# Refining a nanobody against the kinase RsbW

The target is the serine/threonine-protein kinase RsbW from Ruminobacter.

Target sequence: MIIEKRFKTEEITSESILDFISTSVEDFGISETTIVRLSVCTDEIVSNILNHSHAKYIDVTVEVEHNVPTISVSFTDDGEPFNPLIEAEEPDFSQPLDERKEGGMGVYMVKKMARNVTYSRNDRQNIFTICI

Starting nanobody, numbered sequentially along the chain: QVQLQESGGGLVQAGGSLRLSCAAAGRTEGIDWFGWFRQAPGKEREFVGTMFIEIGFTYYADSVKGRFIISRDNAKNTVYLQMNSLKPEDTAVYYCAAEDDDGFPVLPKIYWGQGTQVTVSS

Folding the sequences together gives this model.
């Protein structure tokens, strides 16, 4: 089952996208911890798009099936090319925990929380996909 | 098998503080993060906050951000929830949860504690 919604970046909140994802999967038996992983990944991915691509919209595509334990979510934006898998700064683990930015672990956390992470670019769009 | 035991709940006045503890026992080496959840009477269980064990990454629900702090004591295999500036709407049964990192090839195994009651009076 594939569910998609376009969000205008001028109207986006983290809550609006997370609410769409949560609603899209609520009938598929997805665990509470999977929803938390989705939330963390979504916050980081959306933040990267809003900060770097100057996109006018983000299309969020959710692929989920009954009796399939994994969820695929794609974030497609019309902004400038930006591949966070190679361009994002990794966290400095040598720093004490209380000196690190709260919540902002970059793409490192996305890679840790998702089974698979991919980036692609077509003529006009960035496509960032996670499988959890 | 992992067993989680919450403690530290109780009755506290609005504006007060309380620290919950979650002690983990059993086969804990596979645990990759701990979570705190809560359930008020007649409501569904809601997420409060989590800590990813490897690097101490924390993430909080908006309703508690800036007021609640998750910390860990590796020597005691214990995770804490420091709750500050408590409000009557924070009244709930608080549950500790943990997830096994071996869950990627299969569904994650989620372990739940028994819950501890927090009551915030006005």
């Amino acid at each position: 089952m594939i569910i998609e919604k376009r969000f205008k970046t001028e109207e986006i909140t983290s809550e609006s996208i997370l609410d769409f994802i949560s609603t899209s999967v609520e009938d598929f038996g997805i665990s509470e911890t999977t929803i938390v992983r989705l939330s963390v990944c979504t916050d980081e991915i959306v933040s990267n798009i809003l900060n770097h691509s100057h996109a006018k919209y983000i299309d969020v595509t959710v692929e989920v099936e009954h009796n399939v334990p994994t969820i695929s979510v794609s974030f497609t934006d019309d902004g400038e090319p930006f591949n966070p898998l190679i361009e994002a700064e990794e966290p400095d683990f040598s720093q004490p925990l209380d000196e690190r930015k709260e919540g902002g672990m970059g793409v490192y956390m996305v890679k840790k929380m998702a089974r698979n992470v991919t980036y692609s670019r077509n003529d006009r769009q960035n496509i960032f996909t996670i499988c959890i | 098998q992992v067993q989680l035991q919450e403690s530290g709940g109780g009755l506290v006045q609005a504006g007060g503080s309380l620290r919950l503890s979650c002690a983990a026992a059993g086969r804990t080496e596979g645990i990759d993060w701990f979570g705190w959840f809560r359930q008020a009477p007649g409501k569904e269980r809601e997420f409060v906050g989590t800590m990813f064990i490897e690097i101490g990454f924390t993430y909080y629900a908006d309703s508690v951000k800036g007021r609640f702090i998750i910390s860990r004591d590796n020597a005691k295999n214990t995770v804490y929830l420091q709750m500050n500036s408590l409000k009557p709407e924070d009244t709930a049964v608080y549950y500790c949860a943990a997830e096994d990192d071996d869950g990627f090839p299969v569904l994650p195994k989620i372990y739940w504690g028994q819950g501890t009651q927090v009551t915030v009076s006005s």

All structures and effects described here come from computation, not from experiment.

## 1. Y59P

What does Y59P do to the strength of the complex? It is predicted to weaken it greatly.

In the binder's CDR2, Y59 lies against the target's helical S39, V40 and D43, hydrogen-bonding to D43. Proline lacks both the aromatic ring and the hydroxyl, and it restricts the backbone, any of which may matter. The variant cannot be placed reliably on the target.

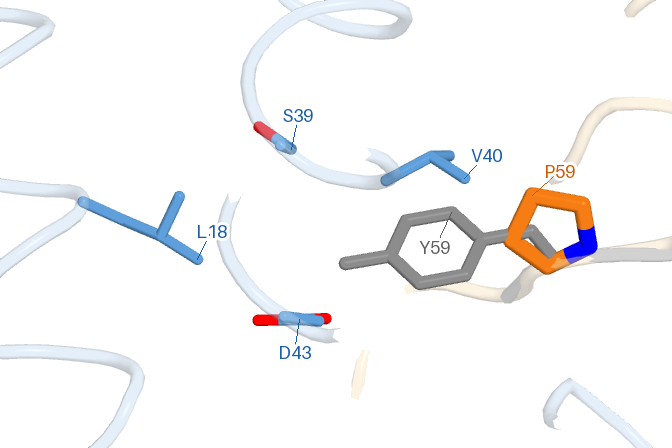
Y59P laid onto the earlier pose near target S39, V40 and D43, with the old side chain gray, the new one orange and target residues blue. In every panel, a dashed line is a polar contact in that particular model; the discussion ignores those that don't recur across predictions.

## 2. E99D

Does E99D reduce the binder's affinity for the target? Yes, predicted affinity decreases.

E99 in CDR3 touches and hydrogen-bonds to target T33 and forms a salt bridge with R37. Aspartate keeps the charge on a shorter side chain, but with no dependable model of this complex, the cause is unclear.

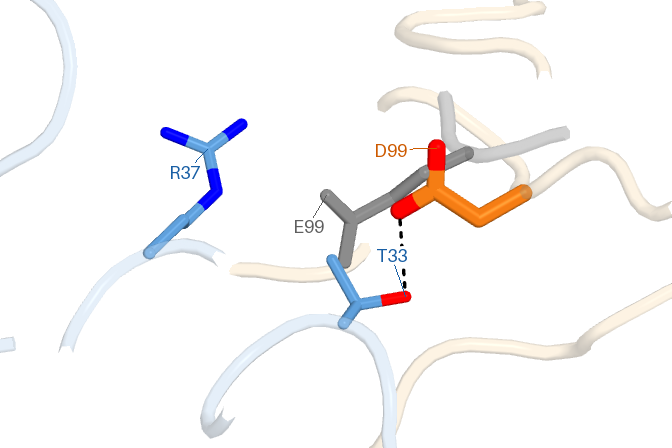
E99D with target T33 and R37.

## 3. T58I

How does T58I compare with the running best? It is expected to underperform.

T58 in CDR2 has no lasting contact with the target, and the isoleucine variant has no trustworthy pose, so contacts do not explain the decline.

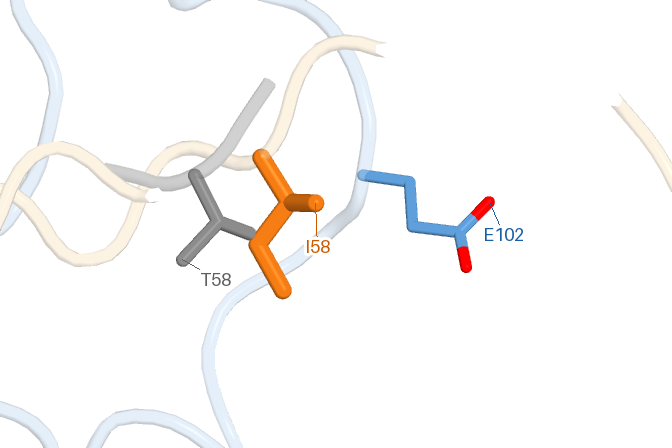
T58I with target E102.

## 4. D32Q+F57M+Y59N

Is this variant a weaker or stronger partner for the target? Much weaker, by prediction.

It removes the CDR1 charge that pairs with target R37, along with two CDR2 rings: F57, which rests on target M105 and M109, and Y59, the partner of target D43. No reliable pose emerges, and the three replacements cannot be judged separately.

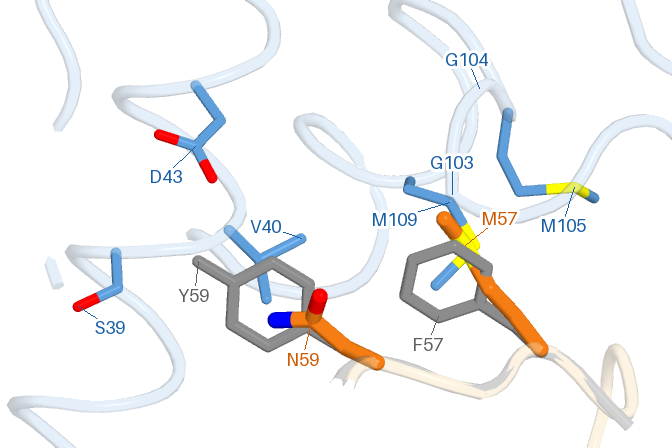
F57M+Y59N laid onto the earlier pose near target V40, D43, M105 and M109.

## 5. I110D

What does I110D do to the complex? It strengthens it in the model and becomes the running best.

I110 in CDR3 only leans on target T33. Aspartate keeps that contact and adds a hydrogen bond, suggesting that a polar partner suits this threonine. Binder T50 also gains contact with target V36, and binder F104 with target T70.

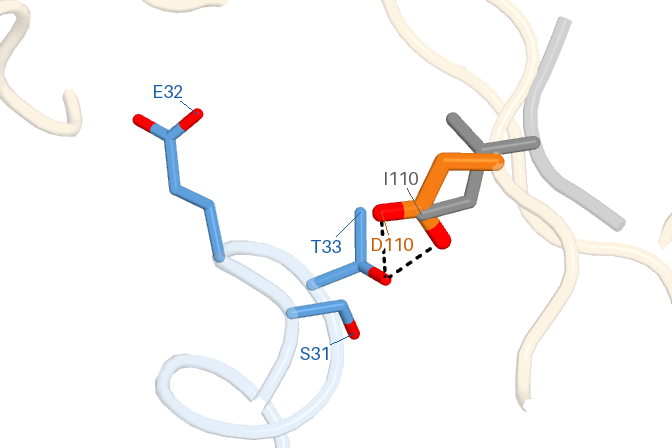
I110D with target S31, E32 and T33.

## 6. E54R+I55M+F57M

Does this CDR2 variant reduce affinity? Yes, predicted affinity drops sharply.

Binder E54 forms a salt bridge with target K112, which arginine would probably repel. I55 nestles among target F93, M105, Y108 and M109, while F57 touches V40 and M109. Flexible methionines may fill these spaces less well, but the variant's pose is too uncertain to tell.

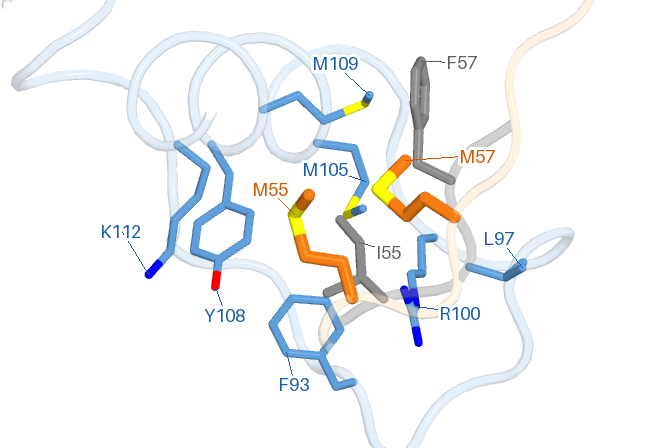
I55M+F57M with target F93, M105, Y108 and M109.

## 7. I55V+E99R

How does I55V+E99R compare with the running best? It is predicted to match it roughly and is not kept.

The smaller V55 loses target Y108 but retains F93, M105 and M109. R99 gives up the salt bridge and sits near the like charges of target R37 and R115, yet it hydrogen-bonds to T33 and T34 and lies against R37. Those contacts may offset the repulsion, as well as binder F104's lost packing against target T70 and R115.

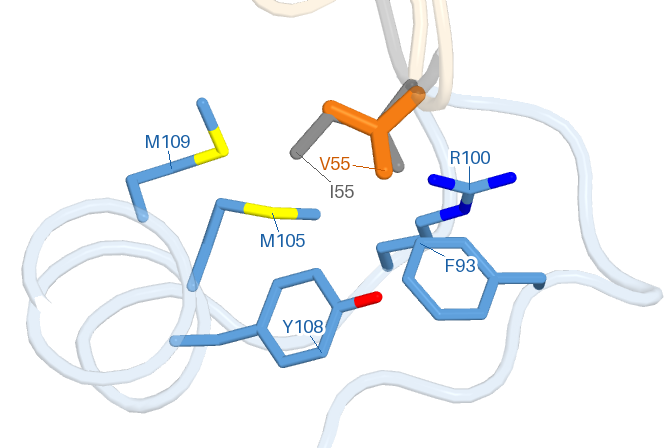
I55V with target F93, M105, Y108 and M109.

## 8. F52L+G103S+P105L

Is this variant a weaker or stronger partner? Weaker, the model suggests.

In CDR2, leucine preserves F52's contacts with target M109 and K112. In CDR3, G103 and P105 only graze target R115 and P69, and their replacements make no lasting contact. The harm may be indirect, since binder I55 loses target M109, Y59 stops packing against target D43, and E99 loses its hydrogen bond to target T33.

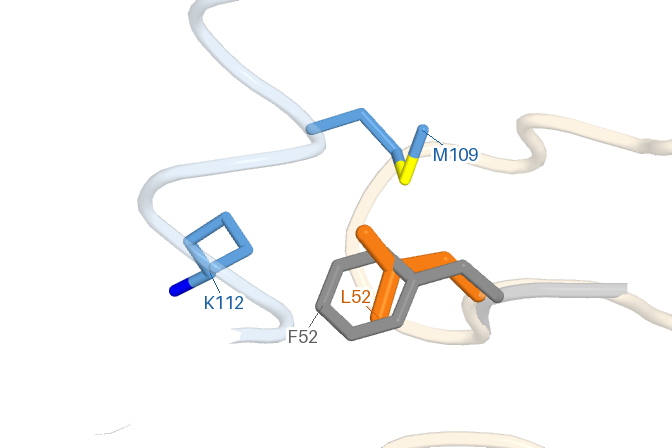
F52L with target M109 and K112.

## 9. I55M+F57A

What does I55M+F57A do to the strength of the complex? It is computed to weaken it.

M55 keeps target F93 and Y108 and gains a backbone hydrogen bond with R100, but leaves M105 and M109. A57 touches target M105 instead of V40 and M109. Neither binder position now covers M109, a plausible cost on this hydrophobic surface.

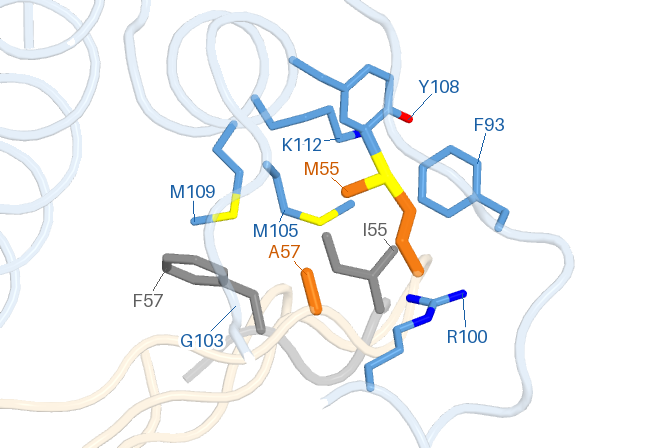
I55M+F57A with target F93, R100, M105, Y108 and M109.

## 10. E99D+K109S

Does E99D+K109S reduce affinity? Yes, it is expected to.

D99 keeps the salt bridge to target R37 but loses T33, while CDR3 position 109 has no stable contact before or after. Binder W33 also loses target V36, F104 loses target T70, and Y59 loses its hydrogen bond to target D43. This wider loosening may explain the decline.

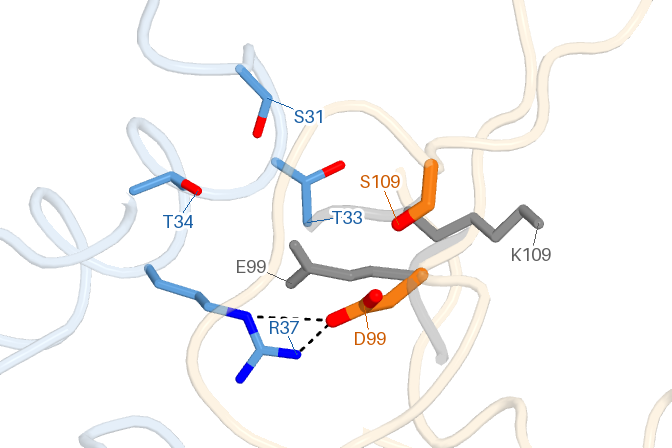
E99D+K109S with target T33, T34 and R37.

## 11. W33F+E99D+L107P

How does this variant compare with the running best? It is predicted to outperform it, and all three replacements carry forward.

F33 in CDR1 still covers target T33 and V36, and P107 in CDR3 still meets target P69. This time D99 retains all of glutamate's contacts with target T33 and R37, so its fit seems to depend on its surroundings. Binder F52 and Y59 stop packing against target M109 and D43, respectively. Contacts do not explain the gain, though proline might stiffen CDR3 helpfully.

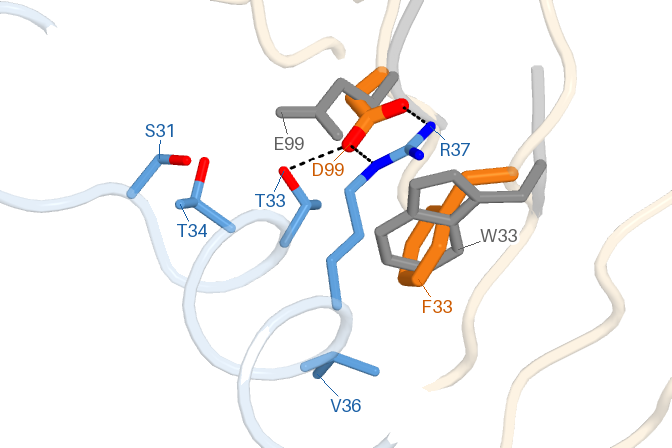
E99D+W33F with target T33, V36 and R37.

## 12. I53L+F57Y+V106A

Is this variant a weaker or stronger partner? Neither, by prediction, so the running best stays.

Y57 keeps target V40 and M109, adds M105 and hydrogen-bonds to E44. Binder position 53 still has no regular contact, and A106 preserves a backbone hydrogen bond to target R115, which needs no particular side chain. The extra contacts bring no evident net benefit.

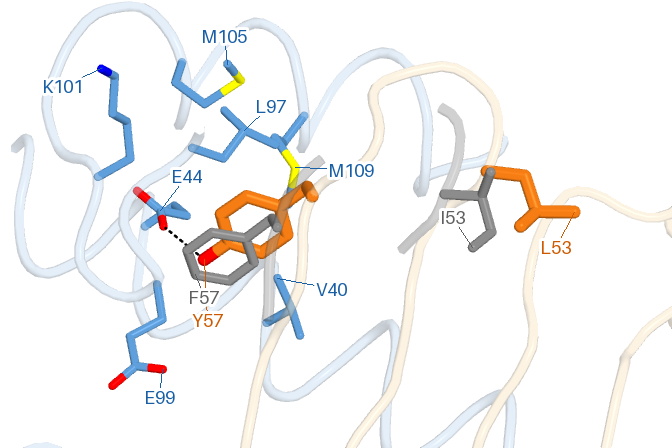
F57Y+I53L with target V40, E44, M105 and M109.

## 13. F57Y+D101T

What does F57Y+D101T do to the complex? It is modelled to strengthen it, giving a new running best.

Y57 here touches only target M109. In CDR3, T101 gives up D101's salt bridge with target R115 and merely brushes R37. However, binder F104 gains target M113 and A114, and Y59 takes over target V36 from binder T50. Better seating of the F104 ring may outweigh the lost charge pair, though neither replacement is tested alone.

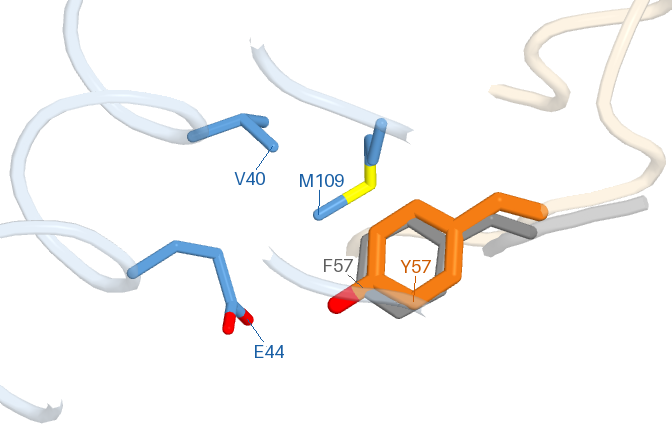
F57Y with target V40, E44 and M109.

## 14. G56P+D110F

Does G56P+D110F reduce affinity? Yes, a large decrease is predicted.

F110 still touches target T33 but cannot make aspartate's hydrogen bonds to S31 and T33. Position 56 hardly contacts the target either way, though proline could distort CDR2. Binder Y57 and Y59 gain contacts around target S39, D43 and E44, while F52, Y59 and D99 lose packing against target R37, V36 and T33, respectively. Either replacement could be responsible.

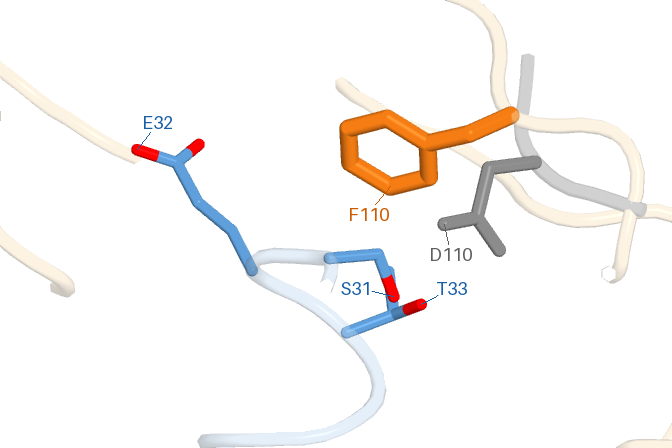
D110F with target S31, E32 and T33.

## 15. I55V+F104P

How does I55V+F104P compare with the running best? It is expected to fall short.

V55 keeps target Y108 and M109 and trades K112 for F93. P104 loses the ring's packing against target M113, A114 and R115, and the backbone hydrogen bonds from binder positions 104 and 105 to R115 disappear. Since I55V appears in an earlier neutral variant, F104P is the likelier cause.

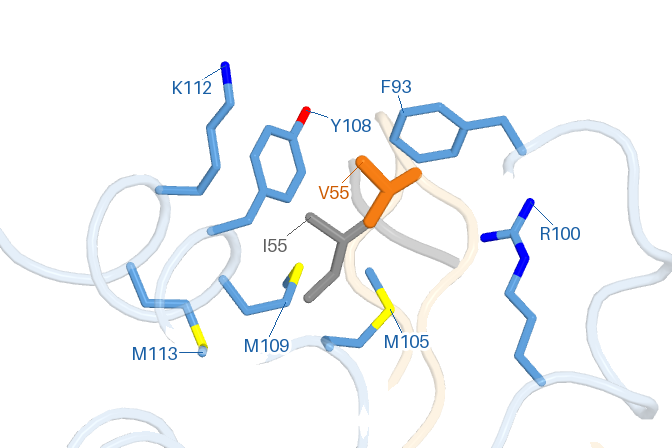
I55V with target F93, Y108, M109 and K112.

## 16. F104E+D110S

Is this variant a weaker or stronger partner? The prediction is weaker.

E104 makes no lasting contact, although glutamate could in principle pair with target R115, and binder P105 loses its backbone bond to that arginine. S110 hydrogen-bonds to target T33 but no longer to S31. New contacts, including a hydrogen bond from binder E54 to target Y108, apparently do not compensate.

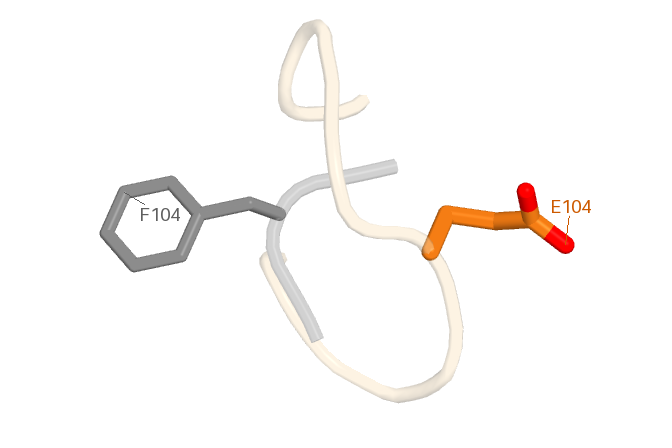
F104E with the old binder laid onto the new pose and no target residue close enough to draw.

## The resulting design

The best design is variant 13, which carries W33F+F57Y+E99D+D101T+L107P+I110D. It has a confidently modelled interface and is predicted to be far better than the starting nanobody.

Final sequence: QVQLQESGGGLVQAGGSLRLSCAAAGRTEGIDFFGWFRQAPGKEREFVGTMFIEIGYTYYADSVKGRFIISRDNAKNTVYLQMNSLKPEDTAVYYCAADDTDGFPVPPKDYWGQGTQVTVSS

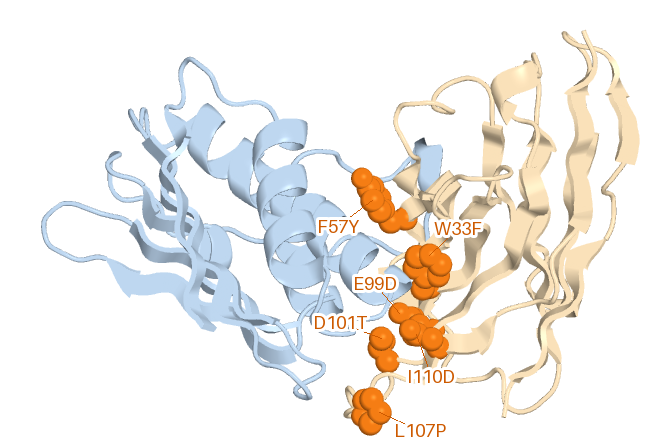
The final complex, with the target pale blue, the binder pale orange and side chains that differ from the start as orange spheres.

## What this target wants from a binder

Along the target helix running through E32 to D43, the predictions favor polar partners around an aromatic center. Binder D110 hydrogen-bonds to target S31 and T33, the clearest gain from a single replacement. Binder D32 and D99 pair with target R37, and binder R45 with target E32. The binder's F33, F37, F47 and Y59 cover target V36, with Y59 also bonding to D43.

Around target Y108 to R115, the predictions favor hydrophobic binder side chains: I55 and an aromatic residue at 57 over M109, and F104 against M113, A114 and R115. Binder E54 complements target K112, while CDR3 bonds to R115 through its backbone and rests on P69.

The predictions disfavor proline at binder position 59 and isoleucine at 58. With less certainty, because these changes come in combinations, they discourage removing F104's ring, uncovering target M109, reversing E54's charge, and placing proline at 56 or phenylalanine at 110. Aspartate at 99 is favored only in some combinations.